Student: The target is an ASCH domain-containing protein from Hoeflea.

Target sequence: MESGVTLTLQQALERYPGAQTYRPGDSEQLNRVIIDLMRAGRKTATCATPDEFEDDPESYPEVGRIDIALDWNGDPALATRTLSLETISYTQMDDSRIAAQGEFVDLEDWRKGYGAYYQRQGSFDPDMVFIYERFEVVDDFAAGEPA

Starting binder: SLEETTKGMTKEEIIKLVLKIYREEIRKFFAAIKEAKEAGDTERVAELRAAHRQYLIDMQALKQKLLAAQ

Predicted structure:
Amino acid sequence: MESGVTLTLQQALERYPGAQTYRPGDSEQLNRVIIDLMRAGRKTATCATPDEFEDDPESYPEVGRIDIALDWNGDPALATRTLSLETISYTQMDDSRIAAQGEFVDLEDWRKGYGAYYQRQGSFDPDMVFIYERFEVVDDFAAGEPA
Amino acid sequence: SLEETTKGMTKEEIIKLVLKIYREEIRKFFAAIKEAKEAGDTERVAELRAAHRQYLIDMQALKQKLLAAQ
Repeated sequence: MESGVTLTLQQALERYPGAQTYRPGDSEQLNRVIIDLMRAGRKTATCATPDEFEDDPESYPEVGRIDIALDWNGDPALATRTLSLETISYTQMDDSRIAAQGEFVDLEDWRKGYGAYYQRQGSFDPDMVFIYERFEVVDDFAAGEPA
Repeated sequence: SLEETTKGMTKEEIIKLVLKIYREEIRKFFAAIKEAKEAGDTERVAELRAAHRQYLIDMQALKQKLLAAQ
């Protein structure tokens, strides 16, 4: 019985051997928003600092690898293929990269959110960099039961 | 040098080579940071994070230079 809403993580990993798992967002609400944006094709890129991978280096994205995005309960939601990786500085961020991220309306919105956060934390550095990943959704475990 | 090694390569070949080198060095940075964290050596962690960041900047610049030279 594996309707599209009940695929187990083990079954998803059998479908995509070598996949790493990741849980987008740091809250249930943000996780749901991000997954919805990805599912809708509105989010095809993300960025993260290198520090975010220190406690789980295997989750660092790898071009060509298919990975599994988890919902907040830890169930598989989507499979993604990493298309490219780019190191960009805070000042190199631009509107086209921001449009692909989906969460922000323009560069000013992105800088307001990310710049203000890092400035308040005392960790803002004009040399800070992000790993900018482009990806595509290749499977939707909640909606795409039949392939 | 990488400039000599990459002469005549396609853009795809250059990207693959740079990604291979990048992954090998990133693995070393993460291992060293893990070791420093376990030792409680916060100054070493900060040094390694800065070196890791500089490495990523340098590799991105090198990749762009190699692609431009084709």

Tutor: All the structures and effects we discuss are predictions from a structural model, plausible but untested by experiment.

Student: What happens when the binder takes Phe30Ser, Ile33Thr and Leu56Val together?

Tutor: This mutant is expected to reduce affinity greatly. In the parent's second helix, Phe30 lies against the target's Phe53, Glu54, Pro57 and Tyr60, and Ile33 against its Glu54. Leu56, in the third helix, meets target Pro50. With all three shortened, no reliable binding mode emerges. Lost hydrophobic packing is a likely cause, though the changes cannot be judged separately.

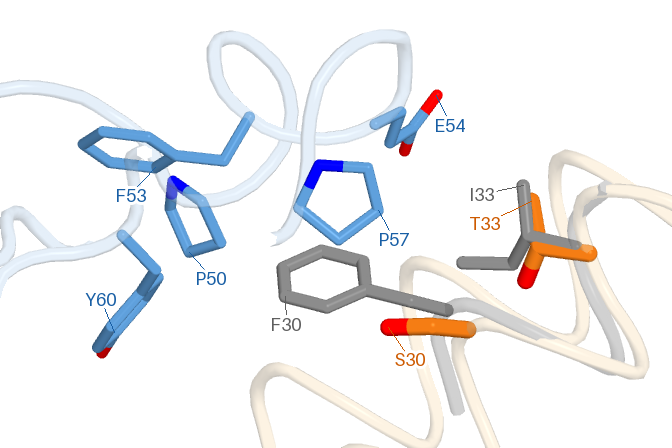
Phe30Ser and Ile33Thr on the parent's pose near target Phe53, Glu54, Pro57 and Tyr60, with old side chains gray, new ones orange and target residues blue. Here and below, any dashes link polar atoms that lie close in one sampled model; only those that persist from model to model count as bonds in the text.

Student: What about Leu19Ala, in the second helix?

Tutor: It is predicted to weaken binding. Leu19 rests on the target's Val63, and trimming it may remove useful packing in this parent. The mutant's placement is too uncertain to show what alanine does.

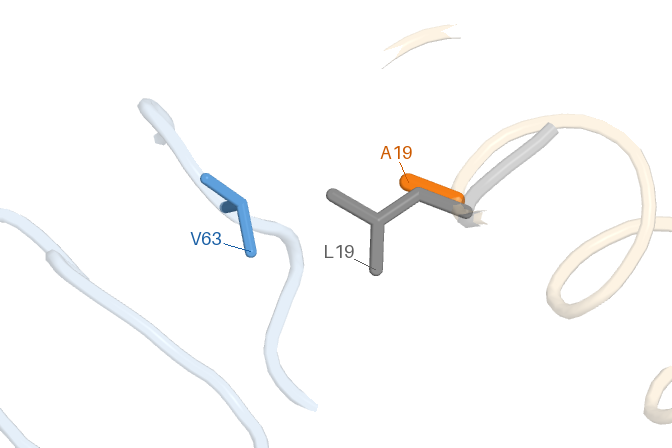
Leu19Ala beside target Val63.

Student: And Arg23Ala, Ile33Pro and Gln60Arg?

Tutor: That combination is predicted to be strongly deleterious. The parent's Arg23 forms a salt bridge with target Glu62, and Gln60, in the third helix, hydrogen-bonds to the backbone of target Thr87. Alanine cannot make that bridge, and proline tends to disrupt helices. Any of the three could contribute, and the mutant has no dependable docked structure.

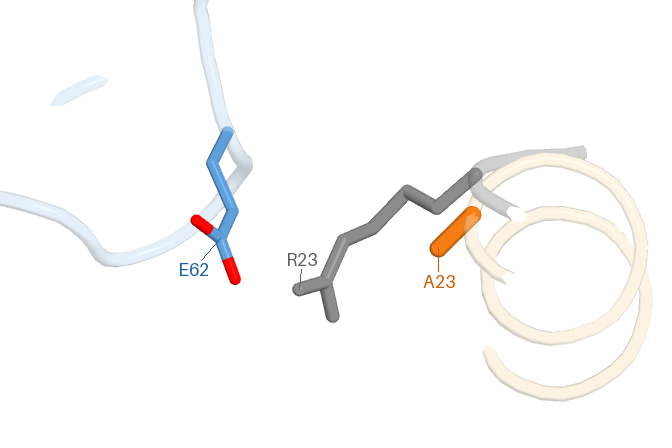
Arg23Ala on the parent's pose, beside target Glu62.

Student: How does Ile26Ala fare?

Tutor: It is predicted to impair binding. Ile26, in the second helix, leans on the ring of target Tyr60. Alanine offers less nonpolar surface, which may matter in this parent, but the mutant cannot be placed with confidence.

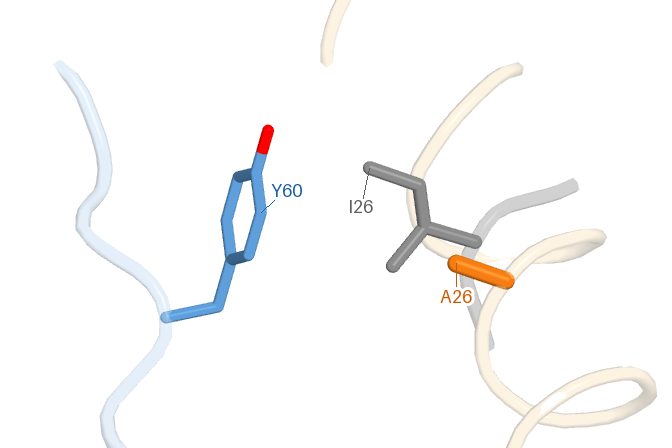
Ile26Ala beside target Tyr60.

Student: What does Arg49Lys do?

Tutor: A large reduction in affinity is expected. From the third helix, Arg49 forms salt bridges with the target's Asp51 and Glu54. Lysine keeps the charge but lacks the broad guanidinium group, which may be needed to engage both carboxylates. How this mutant would sit is unresolved, and the starting design remains the parent.

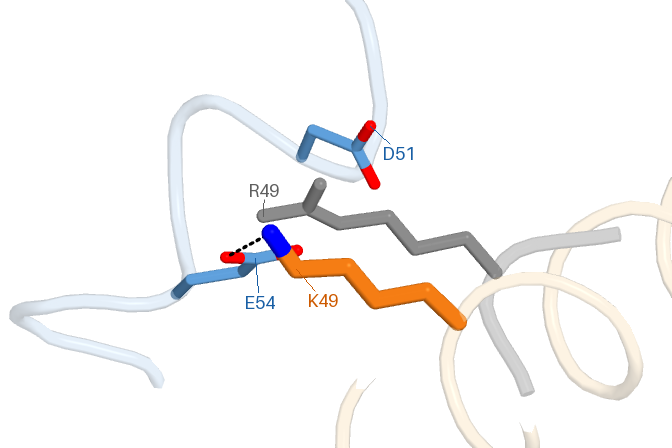
Arg49Lys with target Asp51 and Glu54.

Student: Suppose the second helix takes Leu19Ala, Tyr22Val and Arg27Phe.

Tutor: Together they are predicted to strengthen binding greatly, and this mutant becomes the parent. Arg27 had no stable partner, whereas Phe27 lies against the target's Pro57 and Glu58. Ala19 still touches target Val63, Val22 gives up tyrosine's glancing contact with target Tyr60, and the binder's Arg23 gains a hydrogen bond to that residue's backbone. Since Leu19Ala alone was unfavorable, the gain probably depends on one or both of the other changes.

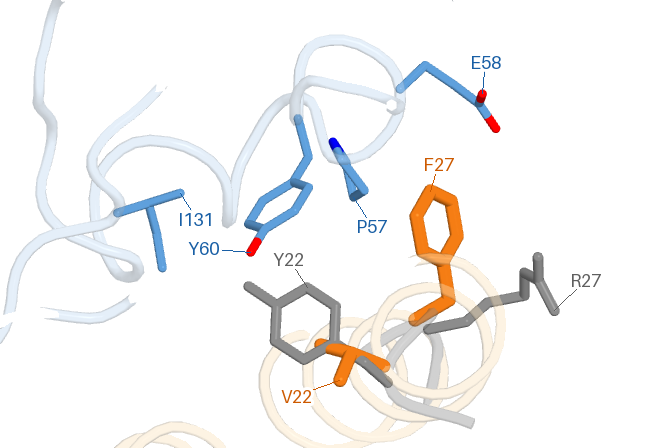
Arg27Phe and Tyr22Val with target Pro57, Glu58, Tyr60 and Ile131.

Student: What follows from Arg23Val on this parent?

Tutor: It is predicted to impair binding severely. Although close to the target's positively charged Arg65, Arg23 pairs with target Glu62 and hydrogen-bonds to the backbone of Tyr60 and Pro61 in the same loop. Valine merely touches Tyr60, so the loss of those polar interactions probably explains the result.

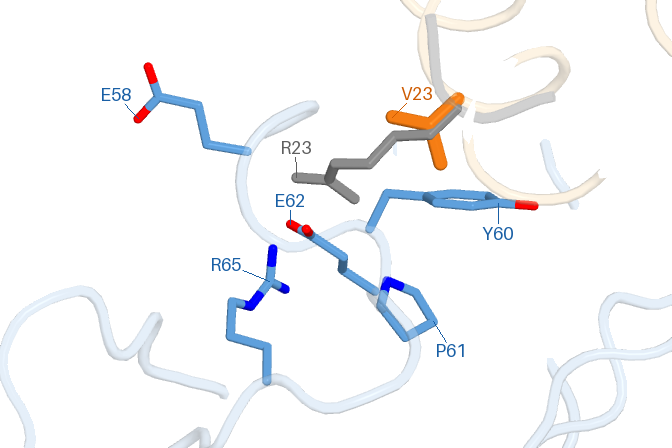
Arg23Val with target Tyr60, Pro61, Glu62 and Arg65.

Student: And Arg23Tyr with Leu56Tyr and Gln60Phe?

Tutor: Binding is predicted to weaken sharply. Tyr23 hydrogen-bonds to target Glu62 but loses arginine's salt bridge and backbone bonds. Tyr56 stays on target Pro50 and Ile131, trading Thr87 for Val129. Phe60 spreads over the target's Thr87, Ile88, Ser89, Gln92 and Val129, without glutamine's bond to the Thr87 backbone. The binder shifts, and its new packing apparently fails to make up for the polar losses, though no single change can be blamed.

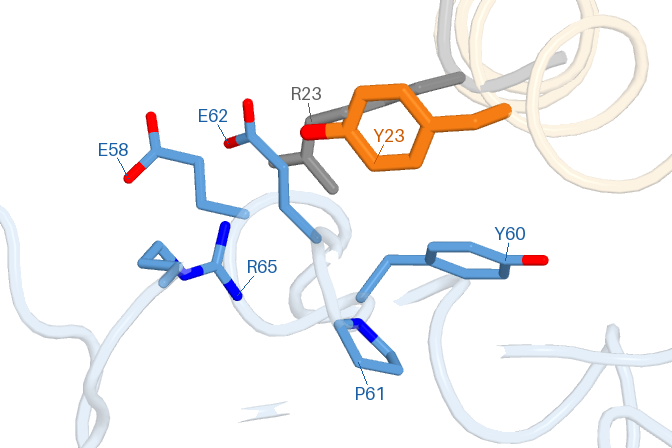
Arg23Tyr with target Tyr60, Pro61, Glu62 and Arg65.

Student: What about Phe27Met?

Tutor: This change is expected to enhance affinity, and it is carried forward. Methionine keeps the contact with target Pro57 and drops the one with Glu58. A flexible nonpolar chain may fit this loop more easily than a rigid ring, but the contacts alone do not explain the gain.

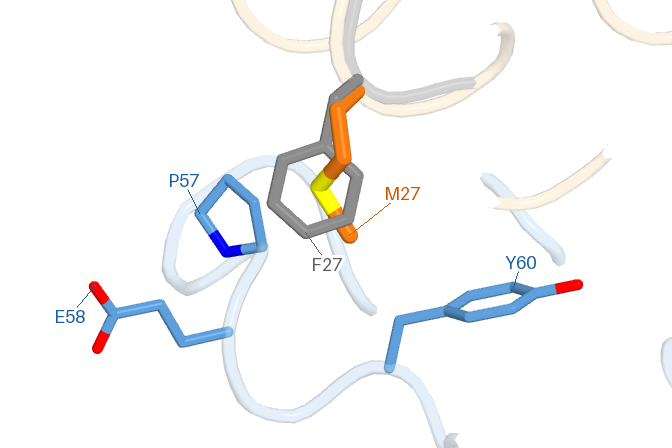
Phe27Met with target Pro57, Glu58 and Tyr60.

Student: How does Tyr55Trp, in the third helix, turn out?

Tutor: It is predicted to be highly deleterious. Neither side chain has a lasting contact with the target, although the binder's Phe30 loses touch with target Tyr60. The larger ring might disturb the binder's own packing, but there is no direct explanation at the interface.

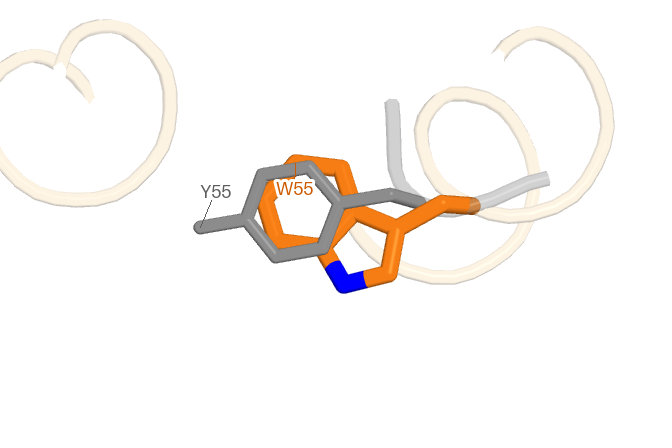
Tyr55Trp, with no target residue close enough to draw.

Student: And Gln60Asn?

Tutor: That change is predicted to be neutral, so the parent keeps glutamine. The shorter amide still bonds to the backbone of target Thr87 while losing contact with neighboring Glu86, which suggests that this extra packing adds little.

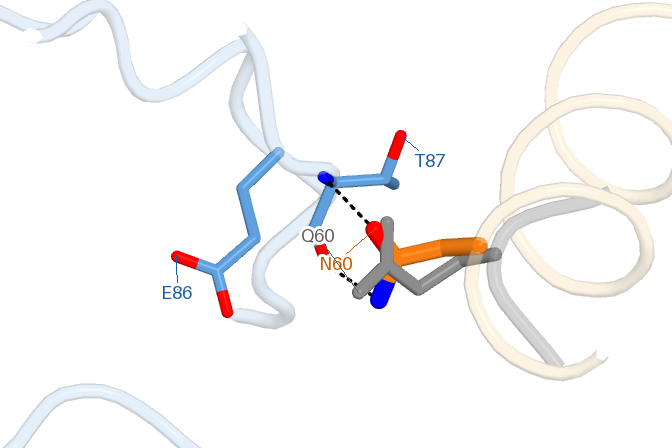
Gln60Asn with target Glu86 and Thr87.

Student: What about Gln60His?

Tutor: It is predicted to improve binding and joins the parent. In place of glutamine's backbone bond, His60 hydrogen-bonds to the target's Thr87 and Gln92 and rests against its Ile88 and Val129. A compact polar ring may suit this partly polar, partly hydrophobic surface. The binder also shifts, bringing its Ile15 onto target Glu86 and its Ala19 onto target Leu85. Meanwhile, its Arg23 loses the backbone bond to target Tyr60, and its Arg53 leaves target Val129.

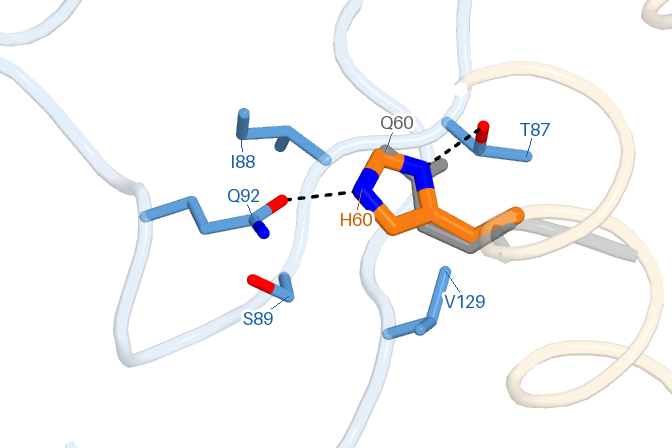
Gln60His, with the old binder laid onto the new pose, near target Thr87, Ile88, Gln92 and Val129.

Student: A turn further along that helix, what does Lys63Gln do?

Tutor: Affinity is expected to stay about the same, and lysine is retained. Lys63 forms a salt bridge with target Glu86 and hydrogen-bonds to target Thr87, including its backbone. Glutamine keeps a bond to Thr87 but loses the bridge and the backbone bond. The bridge may be dispensable, or offset as the binder's Val22 comes to touch Thr87.

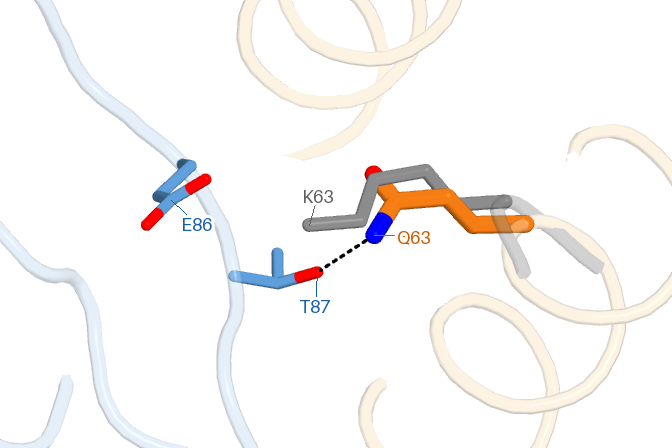
Lys63Gln with target Glu86 and Thr87.

Student: And Ala19Gly?

Tutor: Weaker binding is predicted. Alanine's methyl group sits on target Leu85, which glycine only grazes, and the binder's Met27 also loses target Pro57. Glycine probably costs both packing and helix stability.

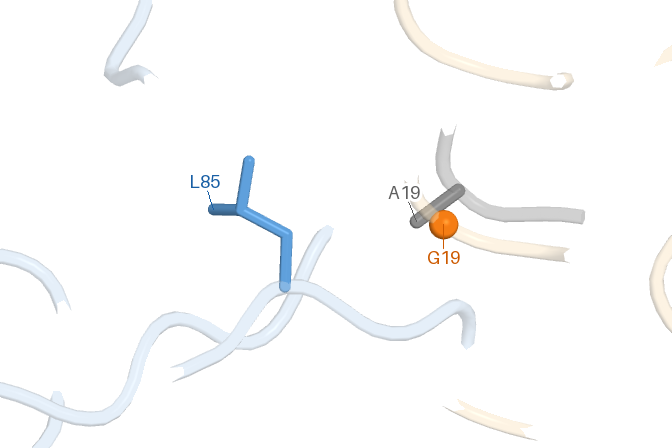
Ala19Gly beside target Leu85.

Student: What happens with Phe30Arg?

Tutor: It is expected to reduce affinity drastically. The parent's ring nestles among the target's Phe53, Glu54 and Pro57, whereas the mutant has no convincing bound arrangement. Despite the nearby glutamate, this patch seems to favor a broad hydrophobic group over a charged one.

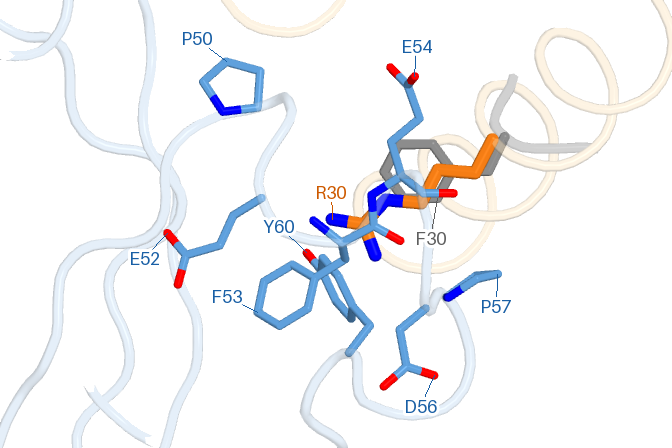
Phe30Arg on the parent's pose, near target Phe53, Glu54, Pro57 and Tyr60.

Student: How about Arg23Met?

Tutor: Binding is predicted to be greatly impaired. Methionine preserves the contact with target Tyr60 but cannot form the salt bridge to Glu62, and the binder's Met27 slips off target Pro57. Taken with the valine mutant, this suggests that the position needs arginine's charged tip, and that a long chain is not enough.

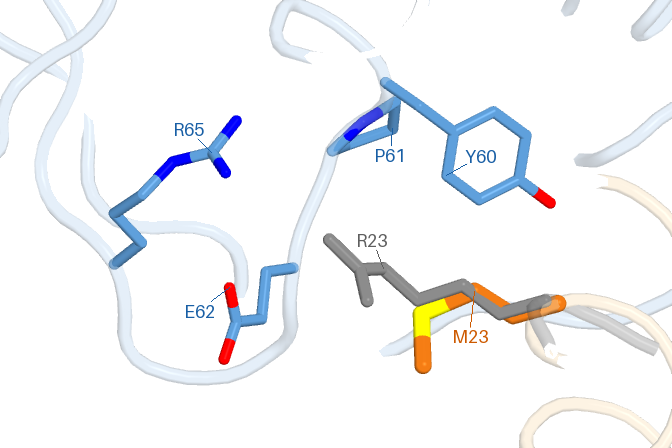
Arg23Met with target Tyr60, Pro61, Glu62 and Arg65.

Student: What does Ile26Ala do in the current parent?

Tutor: Here it is predicted to be beneficial, and it is kept. Ala26 still touches target Tyr60, while the binder's Phe30 regains its contact with that residue and Arg23 its bond to the backbone. The same change was unfavorable in the starting design. With different neighbors and a shifted pose, a small side chain may now let the helix settle better against the loop.

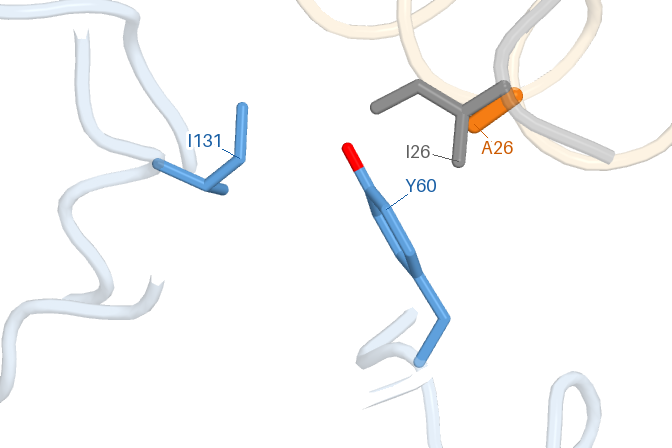
Ile26Ala with target Tyr60 and Ile131.

Student: And Phe30Val?

Tutor: It is predicted to weaken binding substantially. Valine still meets the target's Phe53, Glu54 and Pro57, but falls short of Pro50 and Tyr60, which phenylalanine reaches. The binder's Ile15 also leaves target Glu86. Hydrophobicity alone appears insufficient without the span of the ring.

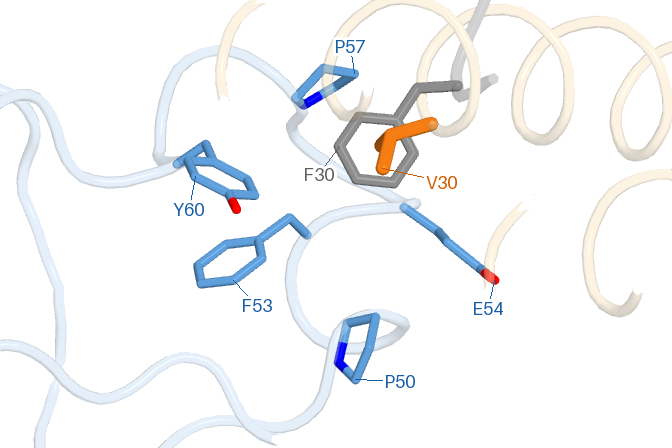
Phe30Val with target Pro50, Phe53, Glu54, Pro57 and Tyr60.

Student: What about Val22Ala, Met27Phe and Ile57Lys together?

Tutor: This mutant is predicted to be strongly deleterious. Ala22 loses valine's faint contacts with the target, Phe27 touches target Pro57 but not Tyr60, and position 57, in the third helix, moves from target Asp127 to Val129. The binder's Phe30 also loses target Pro50, and His60 switches its bond with target Thr87 to the backbone. Methionine was already preferred at 27, so that reversal may contribute, but the other changes have no separate test.

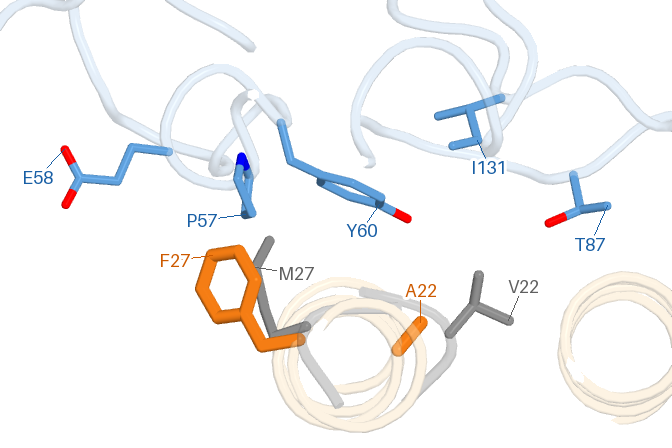
Met27Phe and Val22Ala with target Pro57, Tyr60, Thr87 and Ile131.

Student: Which design comes out best overall?

Tutor: The one carrying Leu19Ala, Tyr22Val, Ile26Ala, Arg27Met and Gln60His. It is predicted to bind far more strongly than the starting design, and its interface is modelled with confidence.

Final binder: SLEETTKGMTKEEIIKLVAKIVREEAMKFFAAIKEAKEAGDTERVAELRAAHRQYLIDMHALKQKLLAAQ

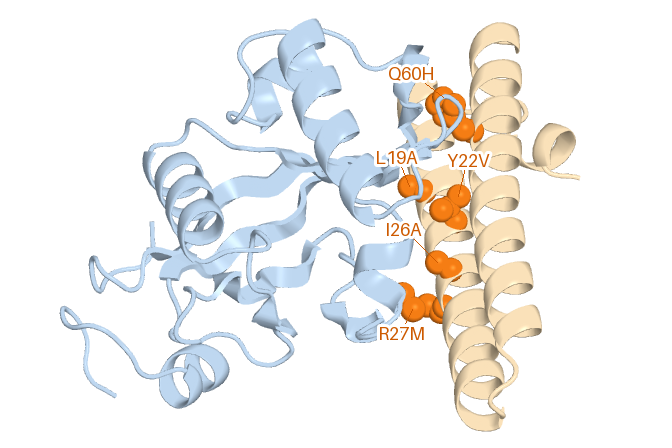
The final complex, with the target pale blue, the binder pale orange and side chains that differ from the start as orange spheres.

Student: So what does this target want from a binder?

Tutor: The predictions favor two anchors on the binder's second helix. One is a large hydrophobic ring, Phe30, spanning the target's Pro50, Phe53, Glu54, Pro57 and Tyr60. The other is Arg23, which engages target Glu62 and the adjacent backbone. Around them, methionine is favored at 27, and alanine suits 19 and 26 in the final setting, although neither alanine helps the starting design on its own.

On the third helix, the predictions favor Arg49 facing target Glu54, and histidine at 60, where it can both pack and hydrogen-bond around target Thr87 and Gln92. Position 63 accepts lysine or glutamine.

They argue against small or charged side chains at binder position 30, uncharged ones at 23, lysine at 49 and glycine at 19. Tryptophan at 55 is also disfavored, even though it has no steady partner on the target.